# Mutating a minibinder against YceD

The target is YceD, a bacterial protein known as large ribosomal RNA subunit accumulation protein. The binder is a helical miniprotein of 74 residues.

Target sequence: MQAPPFSNKINLWQLAEKRGRLDGELALAALPRLGALNRAEGAVEIALATGVDERGVRFIRGQLKAQVELVCQRCLGPLPLRLAVPVSLGLIRAEAEAAGLPEAYDPLLVADEGARVADWVEDELLLALPQIPRHEDRRDCEANGYRAPGDEASRAERRRPFAGLASLLSDSKRSA

Starting binder: SRLLFERFARRFLENPGKNPPESEDDAEYVALTHAVFEAGYADARAKLEELIAFWEARGNPSIARHFRRMLSLA

Modelled complex:
């Protein structure tokens, strides 16, 4: 039995020193957090370069590509999405170092237990999902049996979500 | 982690995306997401667990899944 590609911990510091690459495919089935949202089978295409920049920052840069299937928030039907995710990560050893990274990099904390490529690739994919997953073209929703709201039943149903959640918003108001 | 949570907050608040809210449910989802970010990392997990439980109990798992996504990044 063989471990899935990219599921093993990799010494990212050493890889960046060697200016190595991470190229290949990572099965979507190996990504459990994304799997809670995604219904598609397939793989993530990984095309990443590593290196050390002129300031000494160890970095990972490139692109992730994947075909996923989410649930449309409008029609609740299948929503295929083609993801093309730019990656620009700077390696850090402690959270406090994030403030010292050039703005071009997002921080990647490499913890003491090491890092699986799959874990932080999954992070990047989760961050890239749309704010509101929804078909851009309503006709794709209508092909799934969706009917635009405009009748009285639809209006009655919309009131209930607000009534149940007002207290949670009140508890949060003092954060500013 | 705190760093991932803060990246998500920054991305969500600064880039509302190409799919703006259309319905009251969309607007409520966005408002609750902002409230979680305003509460801060220390309180986020507890509030997300409450939101997930609330929406799952109401039979609307689509919204619950988005809060599970947020929880997975916290």
């Amino acid at each position: 039995m063989q471990a899935p590609p990219f599921s093993n911990k990799i010494n990212l510091w050493q890889l960046a020193e060697k200016r190595g690459r991470l190229d290949g495919e990572l099965a979507l089935a190996a990504l459990p957090r994304l799997g809670a949202l995604n219904r598609a089978e397939g793989a993530v295409e990984i095309a990443l370069a590593t290196g050390v920049d002129e300031r000494g920052v160890r970095f990972i840069r490139g692109q992730l590509k994947a075909q996923v299937e989410l649930v449309c928030q409008r029609c609740l039907g299948p929503l295929p999405l083609r993801l093309a995710v730019p990656v620009s990560l700077g390696l850090i050893r402690a959270e406090a170092e994030a403030a010292g990274l050039p703005e071009a990099y997002d921080p990647l904390l490499v913890a003491d237990e090491g890092a699986r490529v799959a874990d932080w690739v999954e992070d990047e994919l989760l961050l890239a999902l749309p704010q509101i997953p929804r078909h851009e073209d309503r006709r794709d929703c209508e092909a799934n049996g969706y009917r635009a709201p405009g009748d009285e039943a639809s209006r009655a149903e919309r009131r209930r979500p607000f009534a149940g959640l007002a207290s949670l918003l009140s508890d949060s108001k003092r954060s500013a | 982690s705190r760093l991932l949570f803060e990246r998500f907050a920054r991305r969500f608040l600064e880039n509302p995306g190409k799919n703006p809210p259309e319905s009251e449910d969309d607007a409520e989802y966005v408002a609750l997401t902002h409230a979680v970010f305003e509460a801060g990392y220390a309180d986020a997990r507890a509030k997300l667990e409450e939101l997930i439980a609330f929406w799952e109990a109401r039979g609307n798992p689509s919204i619950a899944r988005h809060f599970r996504r947020m929880l997975s990044l916290a």

The site centres on the target's helix bearing Leu126 and Leu127 and the loop that follows, from Leu129 to Arg134. Around it lie acidic residues such as Asp106 and Glu124, basic ones such as Arg74 and Arg138, and a hydrophobic stretch including Phe162 and Leu165.

All structures and binding effects here are computed rather than measured, and could be mistaken. Mutations always refer to the binder, and each design is made from the running best, initially the starting binder.

## F12H

Q: Would F12H help or hurt the interaction with the target?

A: Neither, really, by prediction. Phe12, in the binder's first helix, lies against target Gln131 and hydrogen-bonds to it through its backbone. Histidine loses that bond but keeps the packing, and binder Tyr29 now also rests on Gln131. Another flat ring seems an adequate substitute. The running best is unchanged.

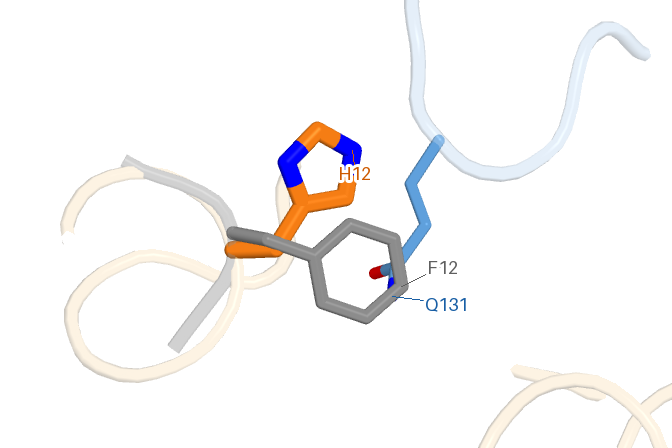
F12H beside target Gln131, with the old side chain gray, the new one orange and target residues blue, as in all close-ups. Here and below, any dashes link polar atoms that lie close in one sampled model; the discussion ignores those that don't recur across predictions.

## R69Y

Q: Characterise the effect of R69Y on binding to the target.

A: Unfavourable: predicted binding suffers. Arg69, in the binder's fourth helix, packs against target Leu37, Leu126 and Leu129 while hydrogen-bonding to the backbone of Leu126, Leu129 and Pro130. Tyrosine keeps some packing but bonds only to Leu126. Its hydroxyl probably cannot replace arginine's spread of donors where the target helix ends. The mutation is dropped.

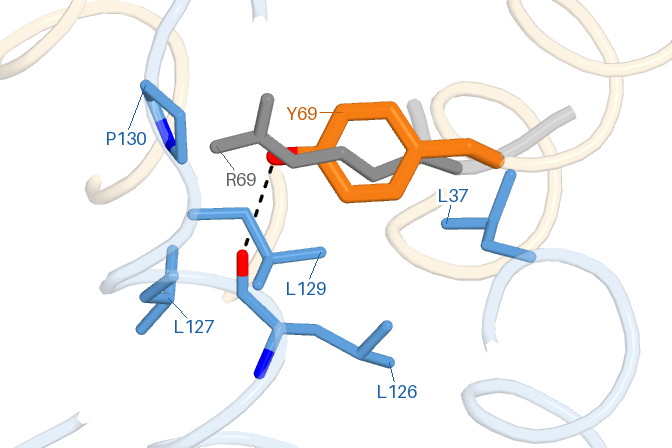
R69Y among target Leu37, Leu126, Leu129 and Pro130.

## R11F/E22D/E28L/R69F

Q: How does R11F/E22D/E28L/R69F stack up against the running best on binding?

A: Far behind it, as modelled. Binder Phe11, Leu28 and Phe69 lack polar side chains, so their predecessors' hydrogen bonds to the target backbone disappear: at Leu127, at Phe162 and around Leu129, respectively. The shorter binder Asp22 keeps salt bridges to target Arg74 and Arg138 but loses the one to Arg134. Any of these losses could contribute, and none of the mutations is kept.

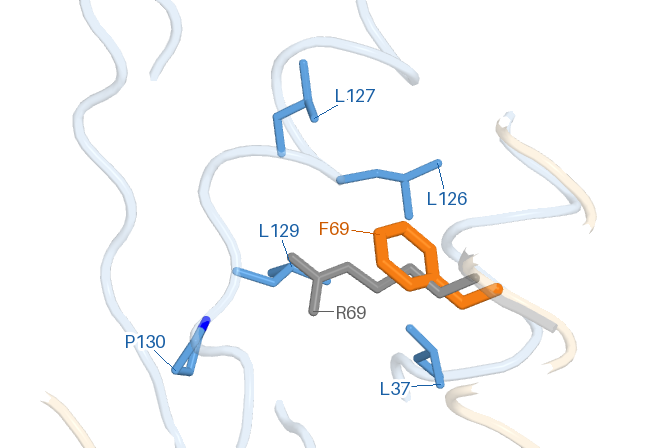
R69F with target Leu37, Leu126, Leu129 and Pro130.

## R11E/F12L/E24Q/R65F

Q: True or false: relative to the running best, R11E/F12L/E24Q/R65F would favour binding to the target.

A: False; it is expected to disfavour binding. In the binder's first helix, Glu11 gives up arginine's hold on target Leu127, and Leu12 touches target Gln131 without the backbone hydrogen bond. Binder Gln24 picks up target Arg160, while Phe65 adds packing on target Pro133 and removes a positive charge near target Arg39. The binder also shifts, further obscuring which mutation is responsible. The set is discarded.

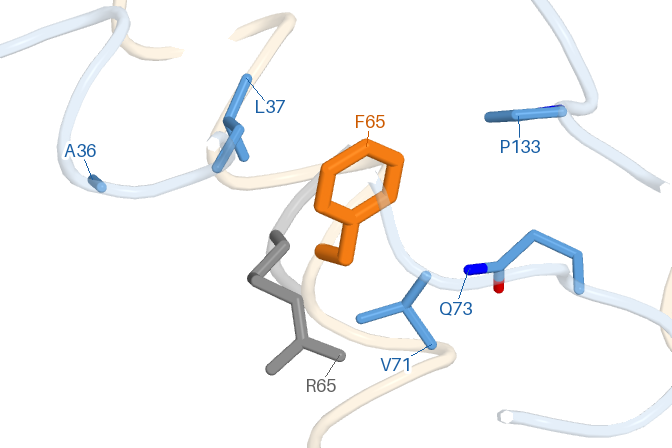
R65F near target Leu37 and Pro133.

## L73N

Q: Report the expected binding outcome of L73N relative to the running best.

A: Likely much impaired. Leu73, near the end of the binder's fourth helix, rests against target Leu126 and Leu127. Asparagine makes no lasting contact, and the binder adopts a different pose. A polar amide suits those leucines poorly, which suggests this hydrophobic contact helps seat the whole binder. Leucine stays.

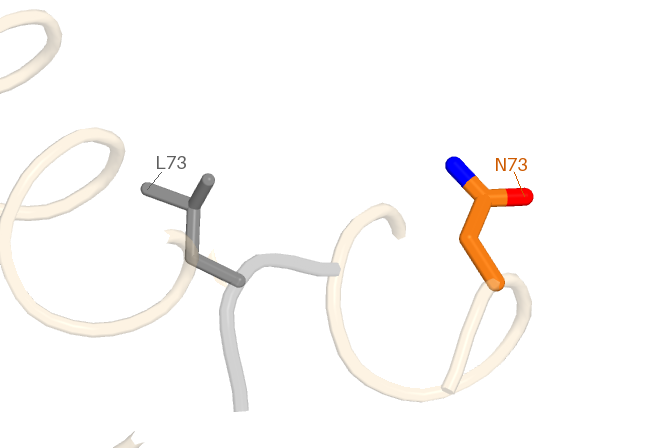
L73N, with the old binder laid onto the new pose and no target residue close enough to draw.

## A35L/E38M/R69W/L73E

Q: Would A35L/E38M/R69W/L73E help or hurt the interaction with the target?

A: Hurt, according to the prediction. In the binder's second helix, Leu35 gains packing on target Leu165, while Met38, like the glutamate before it, finds no steady partner. Binder Trp69 loses arginine's network and only grazes target Arg159, Glu73 leaves the target's leucines, and the pose shifts. The earlier single mutations make positions 69 and 73 the likely culprits. Nothing carries forward.

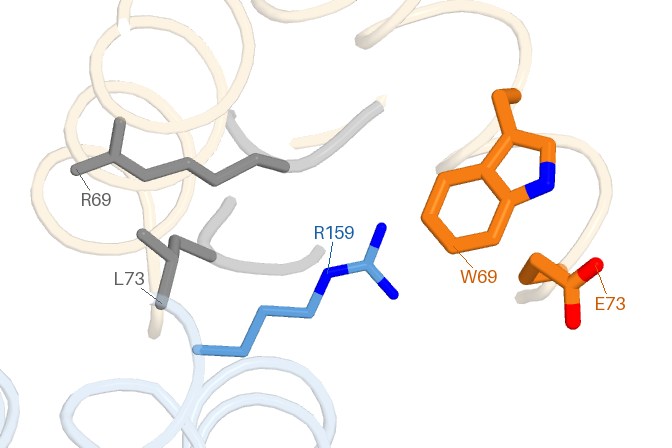
R69W and L73E with target Arg159, the old binder laid onto the new pose.

## N19F

Q: Characterise the effect of N19F on binding to the target.

A: Neutral: computed binding is essentially unaltered. Asn19, in the loop after the binder's first helix, hydrogen-bonds to the backbone of target Ile132 and Arg134. Phenylalanine trades those bonds for packing on target Pro130. Evidently they are dispensable, perhaps because nonpolar contact compensates. The running best stands.

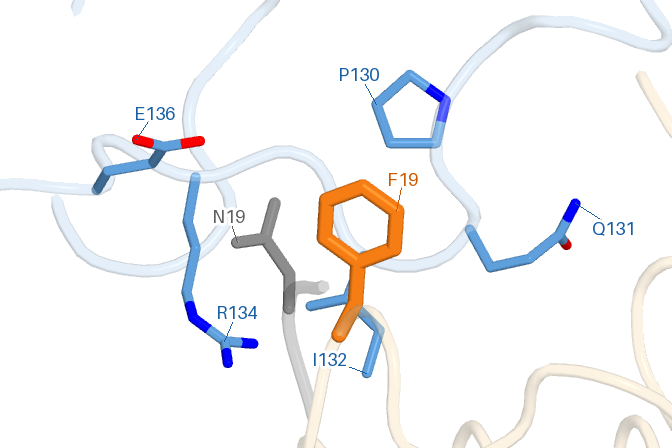
N19F alongside target Pro130, Ile132 and Arg134.

## N19M

Q: How does the N19M variant stack up against the running best on binding?

A: Ahead of it, in the prediction. Methionine also gives up asparagine's hydrogen bonds, lying instead against target Arg134 and Glu136. Elsewhere, binder Arg11 and Lys47 gain bonds to the backbone of target Ala128 and Leu169, respectively, while binder Asp26 loses its salt bridge to Arg134. A flexible side chain may fit this loop better than a rigid ring, though the gain could be indirect. This becomes the running best.

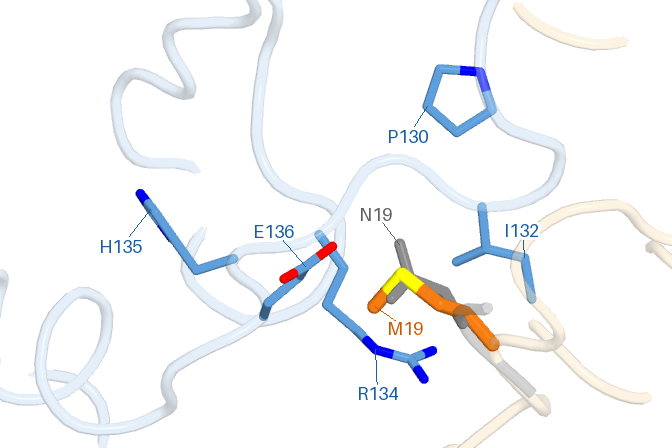
N19M beside target Ile132, Arg134 and Glu136.

## R2E/R7Y/R10H/L51I

Q: True or false: relative to the running best, R2E/R7Y/R10H/L51I would favour binding to the target.

A: False; it is predicted to disfavour binding strongly. The binder cannot be placed reliably, so only the old contacts are informative. Binder Arg2 pairs with target Glu95, Arg7 pairs with target Asp106 and Glu124, and Arg10 skims Asp106. Binder Leu51, in the third helix, packs against target Leu165 and Leu169. Stripping positive charge from opposite an acidic patch is a plausible cause, but L51I may contribute. All are rejected.

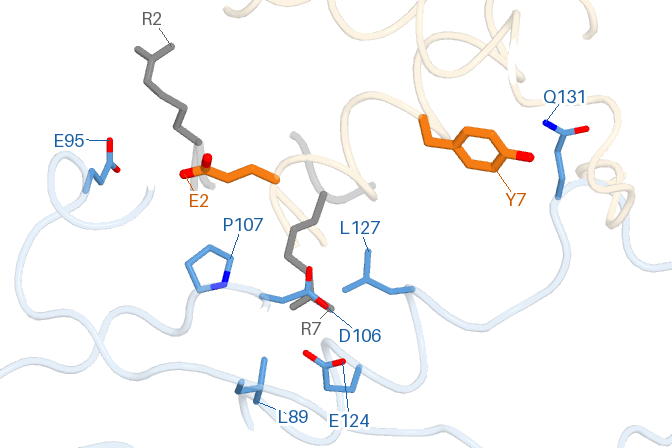
R7Y and R2E near target Glu95, Asp106 and Glu124, with the variant laid onto the earlier design's pose.

## S72T

Q: Report the expected binding outcome of S72T relative to the running best.

A: Likely impaired. Ser72, in the binder's fourth helix, touches target Arg33 and hydrogen-bonds to it through its backbone. Threonine keeps the touch but loses the bond. Its branched side chain may disturb the local fit or the end of the helix. Serine is retained.

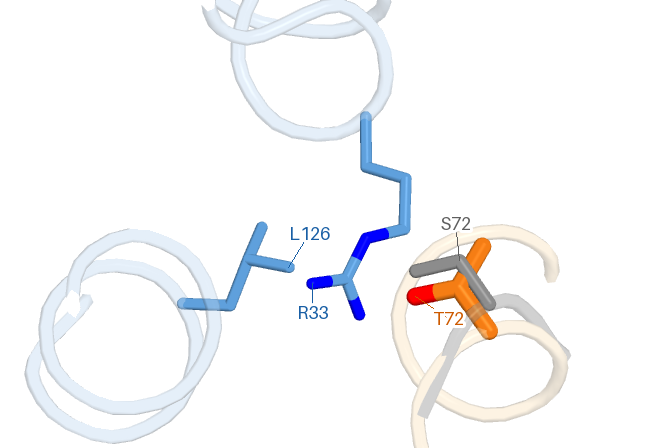
S72T next to target Arg33 and Leu126.

## S62L

Q: Would S62L help or hurt the interaction with the target?

A: Neither, as far as the prediction shows. Ser62, early in the binder's fourth helix, only brushes target Gln73, whereas leucine packs against target Val71, Gln73 and Leu76. However, the hydrogen bonds that binder Arg11 and Lys47 gained with N19M vanish, possibly offsetting the extra packing. The mutation is not adopted.

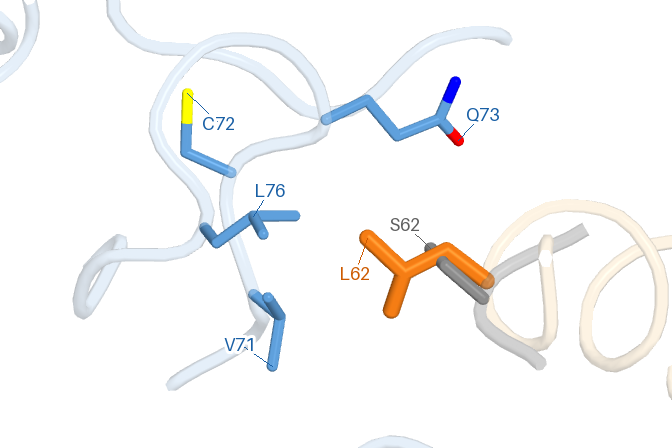
S62L against target Val71, Gln73 and Leu76.

## L3Y

Q: Characterise the effect of L3Y on binding to the target.

A: Unfavourable: modelled binding weakens. Leu3, in the binder's first helix, sits against target Glu95, Ala98 and Pro107. Tyrosine keeps these, reaches target Ile92 and bonds to the Glu95 backbone. Yet farther along the helix, binder Arg11 and Phe12 lose hydrogen bonds to target Ala128 and Gln131. The bulky ring may nudge the helix, making its local gains costly. Leucine remains.

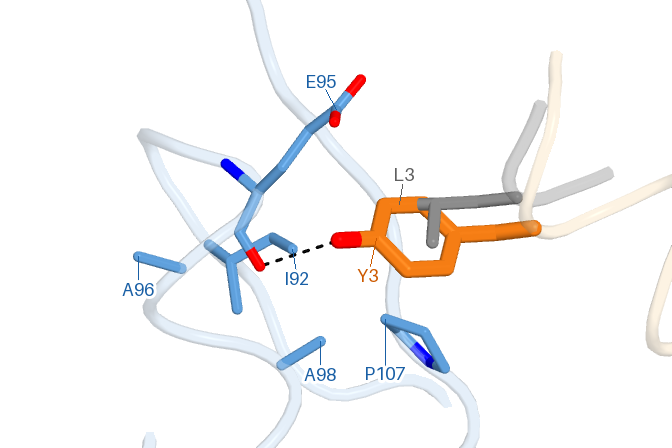
L3Y among target Ile92, Glu95, Ala98 and Pro107.

## E28D

Q: How does the E28D variant stack up against the running best on binding?

A: Predicted to be far behind it. Glu28, in the binder's second helix, packs against target Pro161 and Phe162 and hydrogen-bonds to the Phe162 backbone. Aspartate instead touches target Ile132 and forms salt bridges with Arg134 and Arg159, in a shifted pose. The charge is the same, so glutamate's extra reach probably matters. Glutamate is kept.

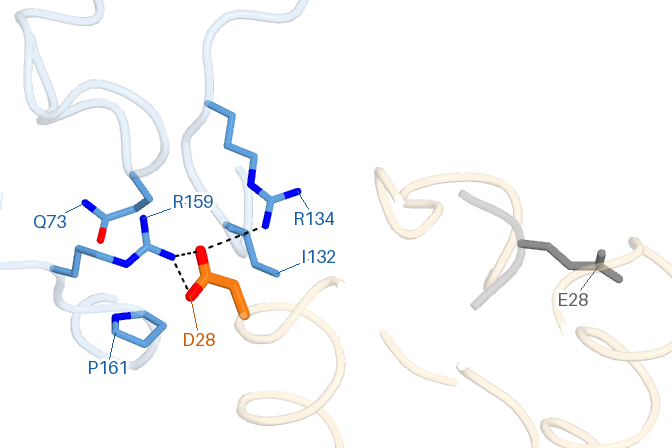
E28D with target Ile132, Arg134, Arg159 and Pro161, the old binder laid onto the new pose.

## N15D/M19N/R65L/H66Q

Q: True or false: relative to the running best, N15D/M19N/R65L/H66Q would favour binding to the target.

A: True, by prediction. In the binder's loop, Asp15 gains a hydrogen bond from its backbone to target Gln131, and the restored Asn19 again bonds to the backbone of target Ile132. In the fourth helix, Leu65 packs against target Leu37 and Val71, a nonpolar surface that arginine hardly used. Binder Gln66 stays on target Pro133 but loses histidine's bond to target Gln73. Credit cannot be assigned to any single mutation, and together they form the new running best.

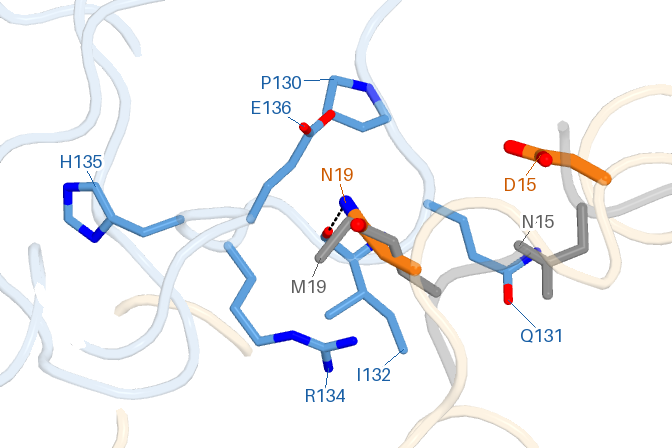
M19N and N15D along target Gln131, Ile132, Arg134 and Glu136.

## L3A/E22M/E28R/F54R

Q: Report the expected binding outcome of L3A/E22M/E28R/F54R relative to the running best.

A: Likely severely impaired. Binder Met22 forfeits the salt bridges to target Arg74, Arg134 and Arg138, and Arg28 loses the bond to target Phe162. Binder Arg54 abandons phenylalanine's packing on target Pro161 and Phe162, bonding instead to target Ser175. Binder Ala3 still touches target Pro107 and gains a backbone bond to target Glu95, but the pose shifts. Lost acidic and aromatic contacts probably share the blame. The set is dropped.

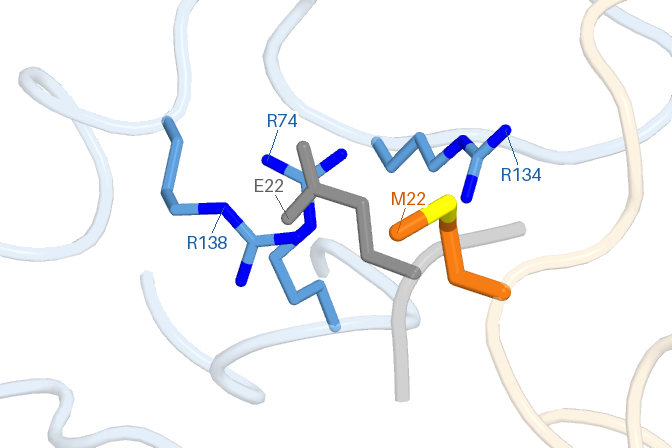
E22M facing target Arg74, Arg134 and Arg138.

## L13H

Q: Would L13H help or hurt the interaction with the target?

A: Neither is expected. At position 13, in the binder's first helix, neither leucine nor histidine makes sustained contact with the target, which probably explains the tolerance. Binder Asp15 loses its bond to target Gln131 without evident cost. The running best is unchanged.

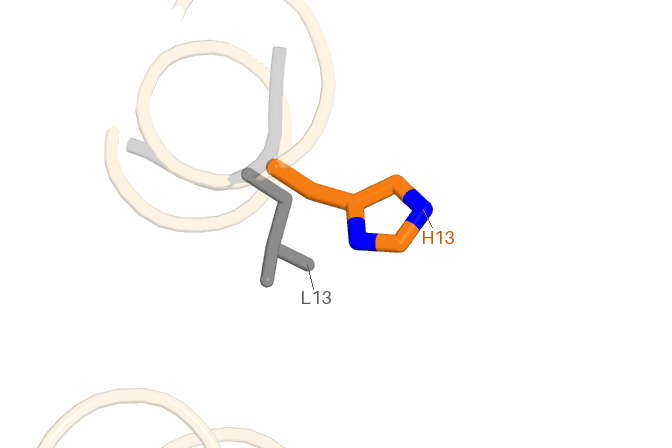
L13H, with no target residue near enough to draw.

## The resulting design

The best design overall comes from N15D/M19N/R65L/H66Q. Because M19N reverses N19M, it differs from the start only by N15D/R65L/H66Q. Its predicted binding is far better than the starting binder's, and its interface is modelled with confidence.

Final binder: SRLLFERFARRFLEDPGKNPPESEDDAEYVALTHAVFEAGYADARAKLEELIAFWEARGNPSIALQFRRMLSLA

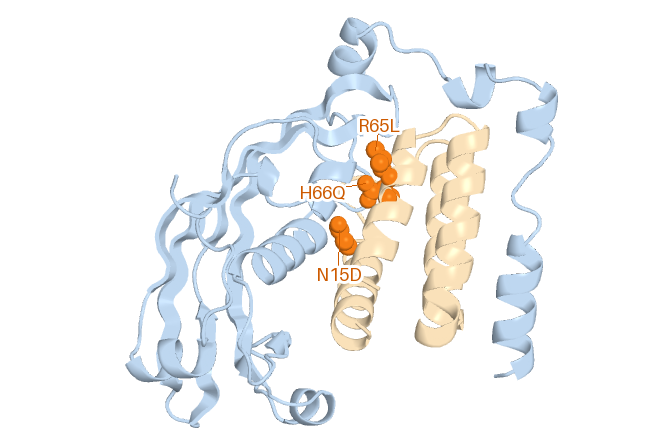
The whole final complex, with the target pale blue, the binder pale orange and side chains that differ from the start as orange spheres.

## What this target wants from a binder

The predictions favour binder Arg69 to bond with the target backbone from Leu126 to Pro130, hydrophobic Leu73 against target Leu126, and full-length Glu28 to reach the target's Phe162 backbone. They also prefer binder Leu3 to tyrosine and Ser72 to threonine.

Evidence from combined mutations is less specific. It supports binder Arg7 opposite target Asp106 and Glu124, Arg11 on target Leu127, Glu22 amid the target's arginines, and Phe54 against target Pro161 and Phe162. Binder Asp15, Leu65 and Gln66 are favoured as a group, while positions 12, 13, 19 and 62 tolerate the single substitutions tried.

The predictions argue against aromatic rings at binder position 69, polar residues at 73, shortening Glu28, and removing charges that complement the target. Extra local contacts appear to offer little when they come at the expense of the binder's fit elsewhere.